Interviewer: What is the target, and where is the site?

Designer: It is RelE, the toxin of a bacterial addiction module. The site spans several strands and the neighbouring helices and loops. Every structure and outcome here is a computed prediction, untested by experiment.

Interviewer: The target sequence is: MQLLGKNIVDEFKKKHPTSRKALDRWMKLIEGTEFKNPQDIKQIFGGNVDFVGGQTVFDVGGNKVRAITKIAFGMKVVLVTHVLTHTEYDKDKWKE

The starting antibody Fv is: VH: QVQLQESGPGLVKPSQTLSLTCSFSGFDETPDYVMIGWIRQPSGKGLEWLAYIFLTGRTFYNPSLKSRLTISKDTSKNQVSLKITSVTAADTAVYFCARLVLFYIAYWGQGTLVTVSS VL: DIQMTQSTSSLSASVGDRVTITCRASQRIMGDFAWYQQKPGKAVKLLIYYASKLQSGVPSRFSGSGSGTDYTLTISSLQQEDFATYFCQQHFDLPYTFGQGTKLEIK

Designer: Numbering runs sequentially along each chain. I call antibody residues heavy or light; all others are the target's.

Interviewer: What affinity change is expected from light M30Y?

Designer: A large increase, making this the current lead. In CDR-L1, methionine rests against P38 alone, while tyrosine covers N37 too, and light F92 also reaches N37. The broad ring probably fits this surface better.

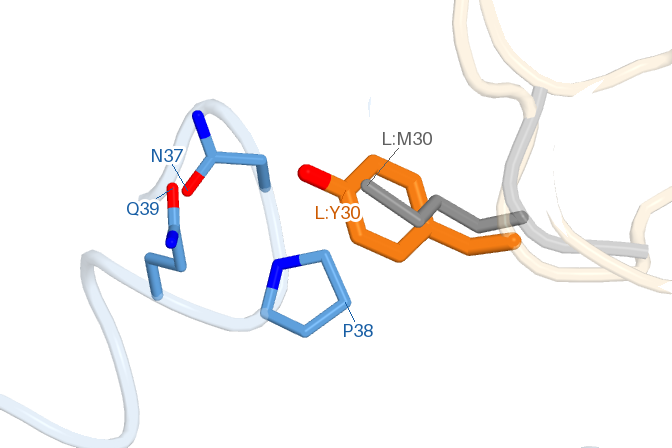
Light M30Y beside N37, P38 and Q39, with the old side chain gray, the new orange and target residues blue. The close-ups each come from a single predicted structure, whose polar contacts are dashed; the text follows the consensus of the predictions, so the two can differ.

Interviewer: Does light D93E weaken the interaction?

Designer: Yes, it is predicted to. Either acid in this CDR-L3 position only grazes G74, so the contacts don't explain the loss.

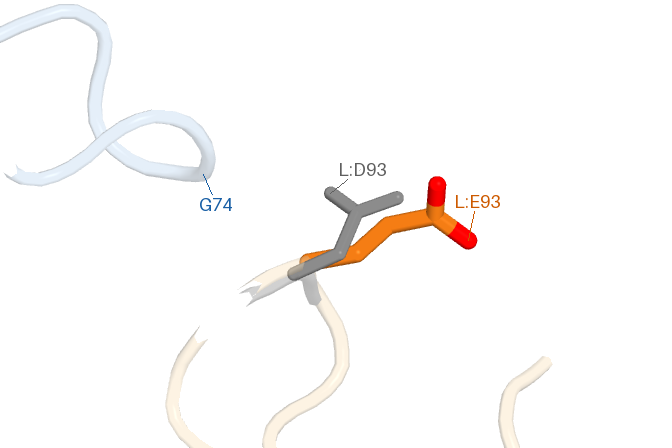
Light D93E beside G74.

Interviewer: Tell me whether heavy M35Q/light Y50F/light L94V gains or loses affinity.

Designer: It loses predicted affinity. Heavy Q35 and light V94 only brush M75 and G74, where their predecessors sit snugly. That may outweigh new contacts, including light F50 against G54 and a salt bridge from light D32 to K70.

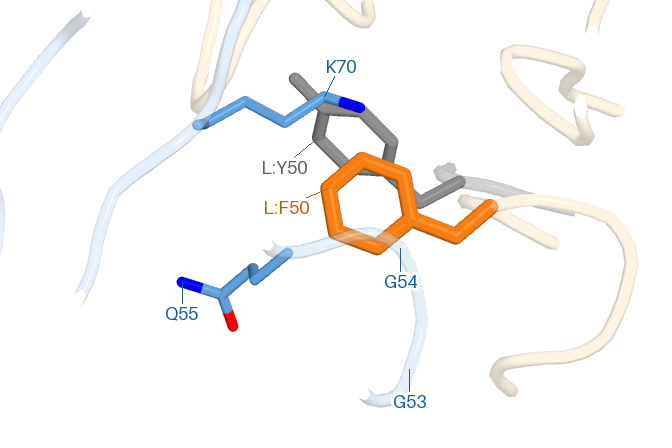
Light Y50F near G54 and K70.

Interviewer: Gain, loss or no change from heavy M35Y/light Y30A/light D93Y?

Designer: A large predicted loss. No reliable pose emerges, so the new contacts are unknown. Removing the ring over N37 and P38 could contribute, as could crowding M75.

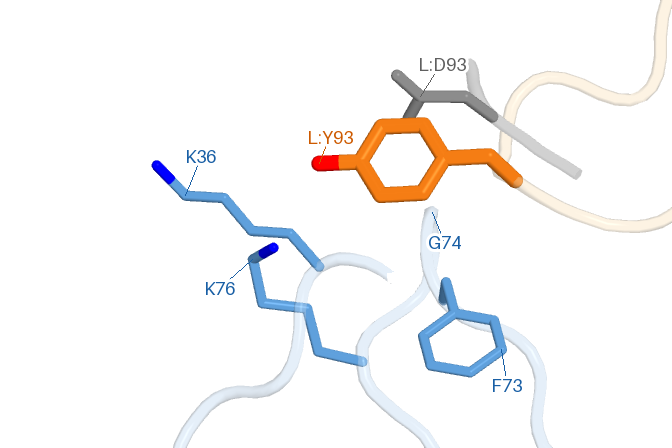
Light D93Y near F73 and G74, with the variant laid onto the earlier design's pose.

Interviewer: What change do you expect from heavy F60L/heavy F103W/light D32P?

Designer: A large drop in computed affinity. Heavy W103 keeps the phenylalanine's partners, but heavy L60 nearly loses M75, and light F92 and light L94 leave N37 and G74. Proline may distort CDR-L1, though no swap is isolated.

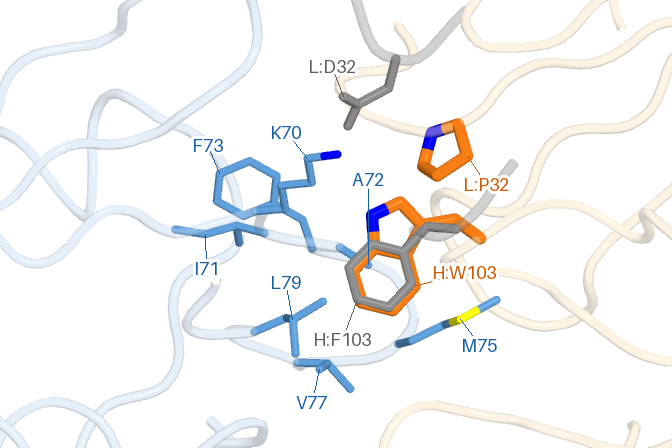
Heavy F103W/light D32P around K70, A72, F73 and V77.

Interviewer: Does light D32Y weaken binding?

Designer: No, modelled binding is essentially unaffected, so the lead stays. Aspartate skims I71 and F73, whereas tyrosine lies against F73 and hydrogen-bonds to the I71 backbone. Extra contacts need not bring a gain.

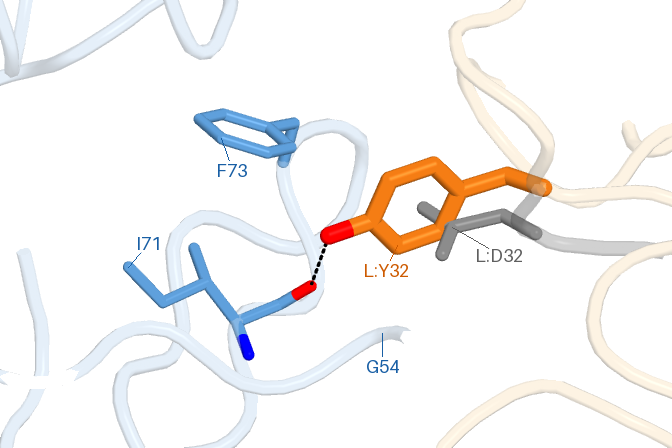
Light D32Y beside I71 and F73.

Interviewer: Does heavy F54Y/heavy F60L gain or lose affinity?

Designer: It loses heavily in the prediction. In CDR-H2, heavy F54 nestles against L4, M75 and V77, and tyrosine gives up most of that. Heavy L60 still meets M75, but heavy Y52 no longer does. The added hydroxyl may suit this greasy patch poorly, though the leucine could share the blame.

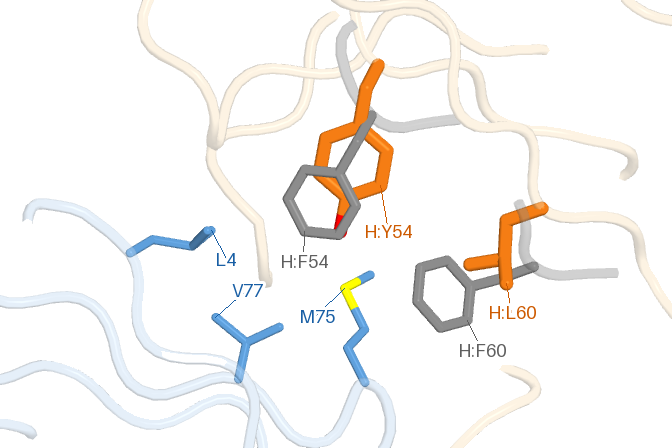
Heavy F54Y/heavy F60L near L4, M75 and V77.

Interviewer: Gain, loss or no change from light D32Y/light K53R?

Designer: No predicted change, and neither swap is kept. Tyrosine again meets F73. Light K53 sits near the like-charged K70, while arginine hydrogen-bonds to the G53 backbone, with no evident benefit.

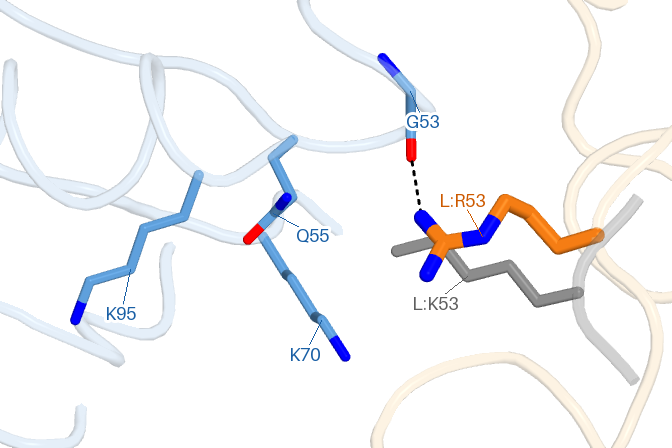
Light K53R near G53 and K70.

Interviewer: What is the expected affinity change for heavy F103V/light F92V?

Designer: A steep decrease. Heavy F103 in CDR-H3 spans K70, I71, A72, V77 and L79; valine reaches only A72. Light V92 keeps the backbone hydrogen bond to G74 but loses N37 and F73. Valine seems too small to cover these surfaces.

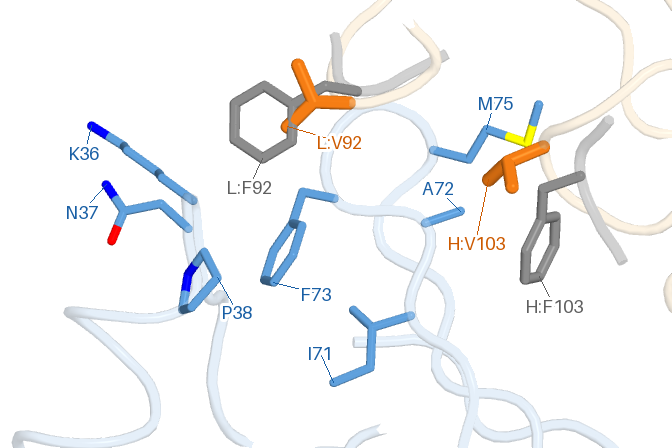
Heavy F103V/light F92V near N37, I71, A72 and F73.

Interviewer: Does heavy L102D/light D32Y weaken the interaction?

Designer: No, the modelled interaction tightens, and this becomes the current lead. Heavy L102 hardly reaches K70, while aspartate settles against it in a salt bridge. Light Y32 meets F73, but that swap alone is neutral, so the charge pair is the likelier cause.

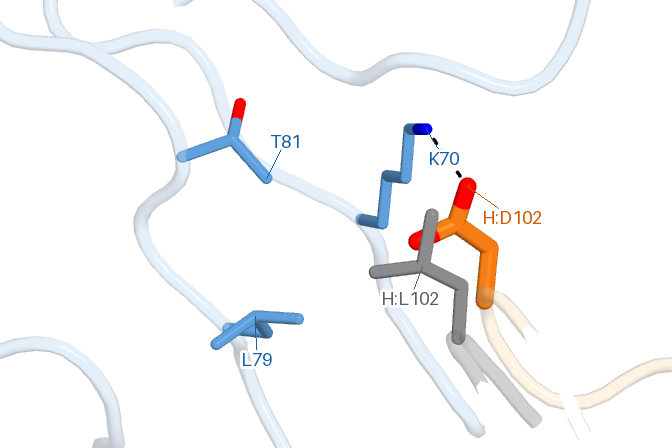
Heavy L102D near K70, L79 and T81.

Interviewer: Tell me whether heavy Y33F/heavy Y52Q/light L94R gains or loses.

Designer: It loses a great deal of predicted affinity. Heavy F33 retains L79, but heavy Q52 and light Y96 slip from M75, and light R94 trades packing against G74 for a hydrogen bond to its backbone. Thinner cover around M75 is a plausible cause.

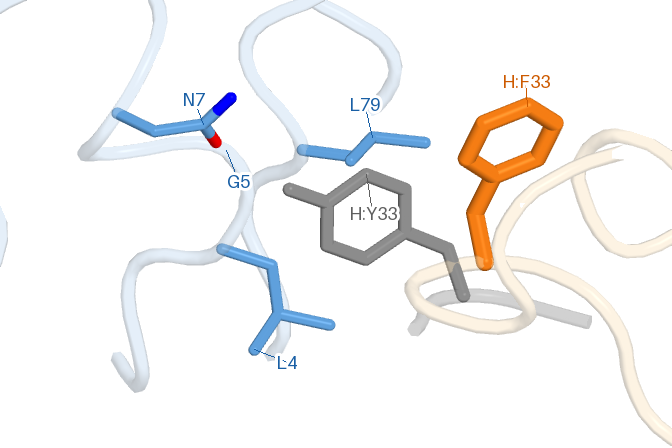
Heavy Y33F near L4 and L79.

Interviewer: Gain, loss or no change from light Y50G?

Designer: A computed loss. This CDR-L2 tyrosine lies against G54, and glycine has no side chain to replace it. A new hydrogen bond from light Y32 to the I71 backbone apparently cannot compensate.

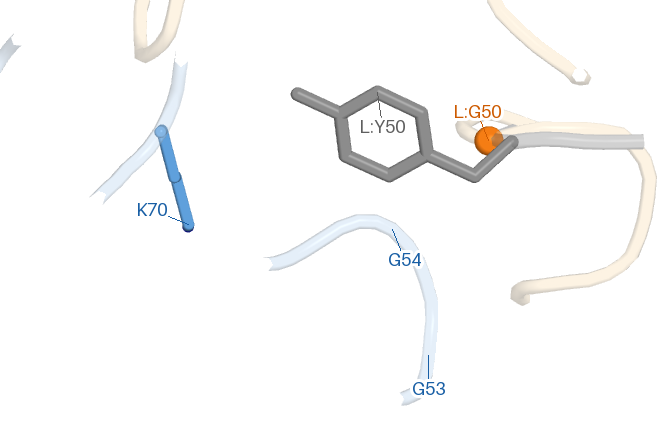
Light Y50G near G53, G54 and K70.

Interviewer: What affinity change is expected from heavy E29T/heavy M35L/light H91N?

Designer: An increase, and all three swaps enter the current lead. Heavy L35 in CDR-H1 meets M75 as methionine does, and the other two positions make no lasting target contact before or after. Elsewhere, heavy D32 gains L4 and the G5 backbone, and heavy F103 gains M75, while heavy Y52 loses it. The benefit may be indirect, and no single swap can claim it.

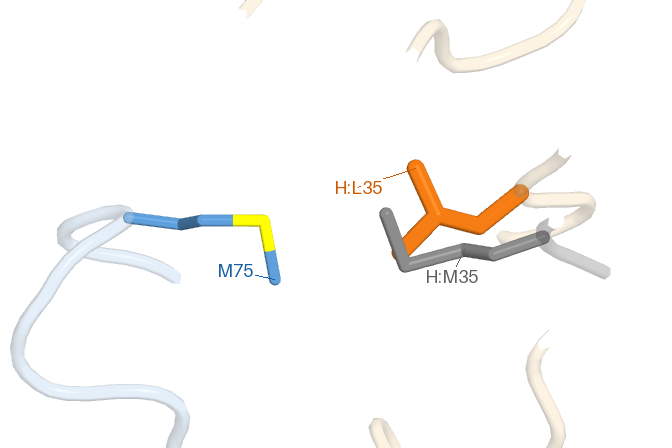
Heavy M35L beside M75.

Interviewer: Does heavy R58D weaken binding?

Designer: No, predicted binding is about the same, so the lead stands. Arginine hydrogen-bonds to Q2 and the M75 backbone; aspartate keeps only the bond to Q2. Charge seems to matter little at this CDR-H2 position.

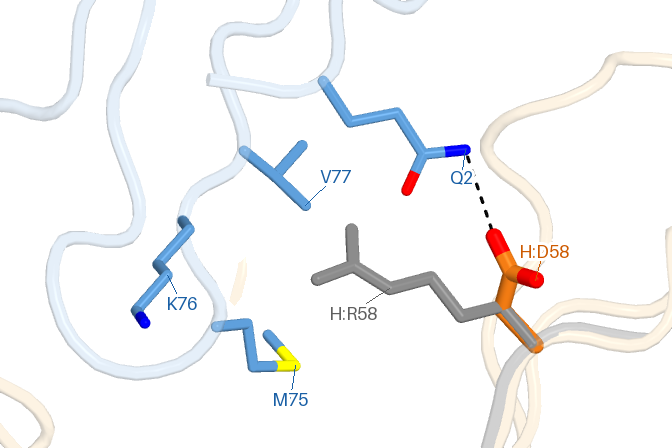
Heavy R58D near Q2 and M75.

Interviewer: Does heavy L35M/heavy D102L/light Y30M gain or lose affinity?

Designer: It is predicted to lose. These returns to starting residues preserve contact with M75 but remove the K70 salt bridge. Light M30 only grazes P38, whereas the lead's tyrosine covers N37 through Q39 and hydrogen-bonds to Q39. Both losses probably count.

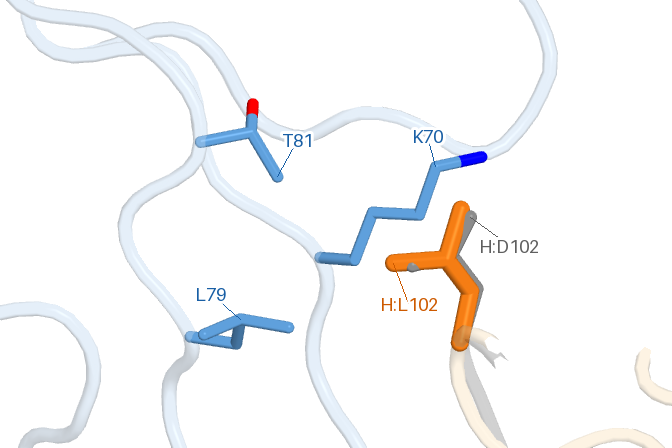
Heavy D102L near K70, L79 and T81.

Interviewer: Gain, loss or no change from light Y30S/light Y32D/light K53R?

Designer: A modelled loss. The rings covering N37 through Q39 and F73 are gone, and light D32 takes over the K70 salt bridge from heavy D102. Light S30 forms a backbone hydrogen bond with G54, and light R53 reaches Q55 and K95, but these seem poor substitutes.

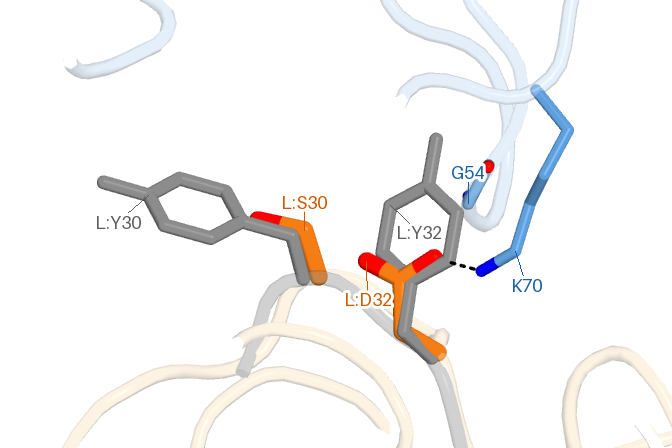
Light Y30S/light Y32D near G54 and K70, with the old binder laid onto the new pose.

Interviewer: What affinity change is expected from heavy F54E/heavy F103N/light L94Q?

Designer: A large decrease, with no trustworthy pose to inspect. Polar side chains replace hydrophobic ones that cover L4, G74, M75, V77 and L79, presumably leaving that surface without a suitable partner.

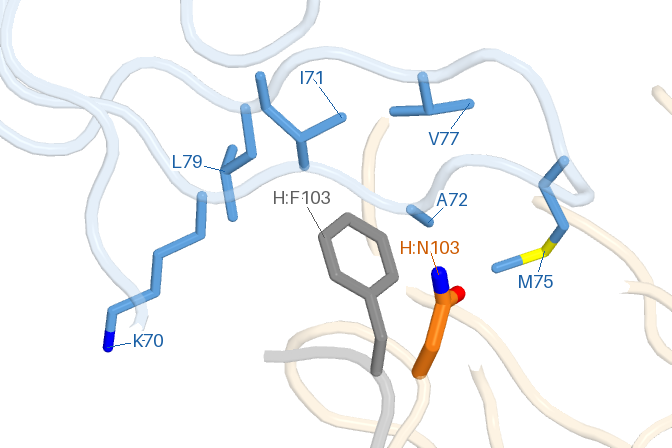
Heavy F103N near A72, M75, V77 and L79, with the variant laid onto the earlier design's pose.

Interviewer: Which design ranks highest overall?

Designer: The one carrying heavy E29T/M35L/L102D and light M30Y/D32Y/H91N, predicted to bind far better than the start.

Its sequence is: VH: QVQLQESGPGLVKPSQTLSLTCSFSGFDTTPDYVLIGWIRQPSGKGLEWLAYIFLTGRTFYNPSLKSRLTISKDTSKNQVSLKITSVTAADTAVYFCARLVDFYIAYWGQGTLVTVSS VL: DIQMTQSTSSLSASVGDRVTITCRASQRIYGYFAWYQQKPGKAVKLLIYYASKLQSGVPSRFSGSGSGTDYTLTISSLQQEDFATYFCQQNFDLPYTFGQGTKLEIK

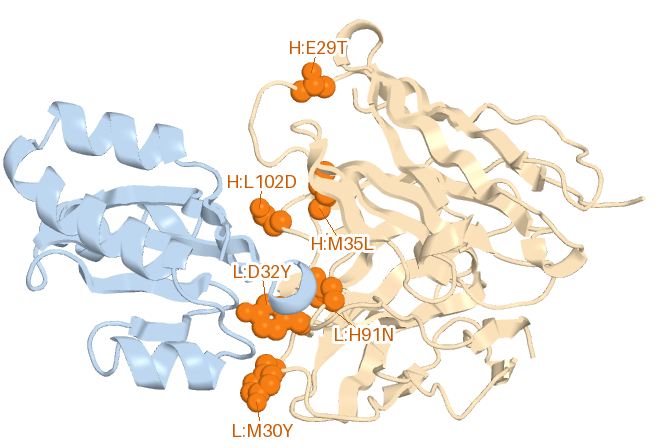
The final complex, with the target pale blue, the binder pale orange and side chains that differ from the start as orange spheres.

Interviewer: What does this target want from a binder?

Designer: The predictions favor hydrophobic cover over L4, A72, M75, V77 and L79, supplied by heavy F54 and heavy F103, with heavy L35, heavy F60 and light Y96 around M75. Beside that patch they favor aromatic rings: light Y30 over N37 through Q39, light Y50 against G54, and light F92 between N37 and F73. They also favor an acid at heavy 102 to pair with K70, and light L94 against G74. Of these, only the light Y30 and light Y50 preferences rest on single swaps.

Heavy 58 tolerates a charge reversal, and light 32 accepts aspartate or tyrosine. The predictions argue against shrinking the main contact rings, lengthening light D93 to glutamate, or putting polar side chains against the hydrophobic patch around M75.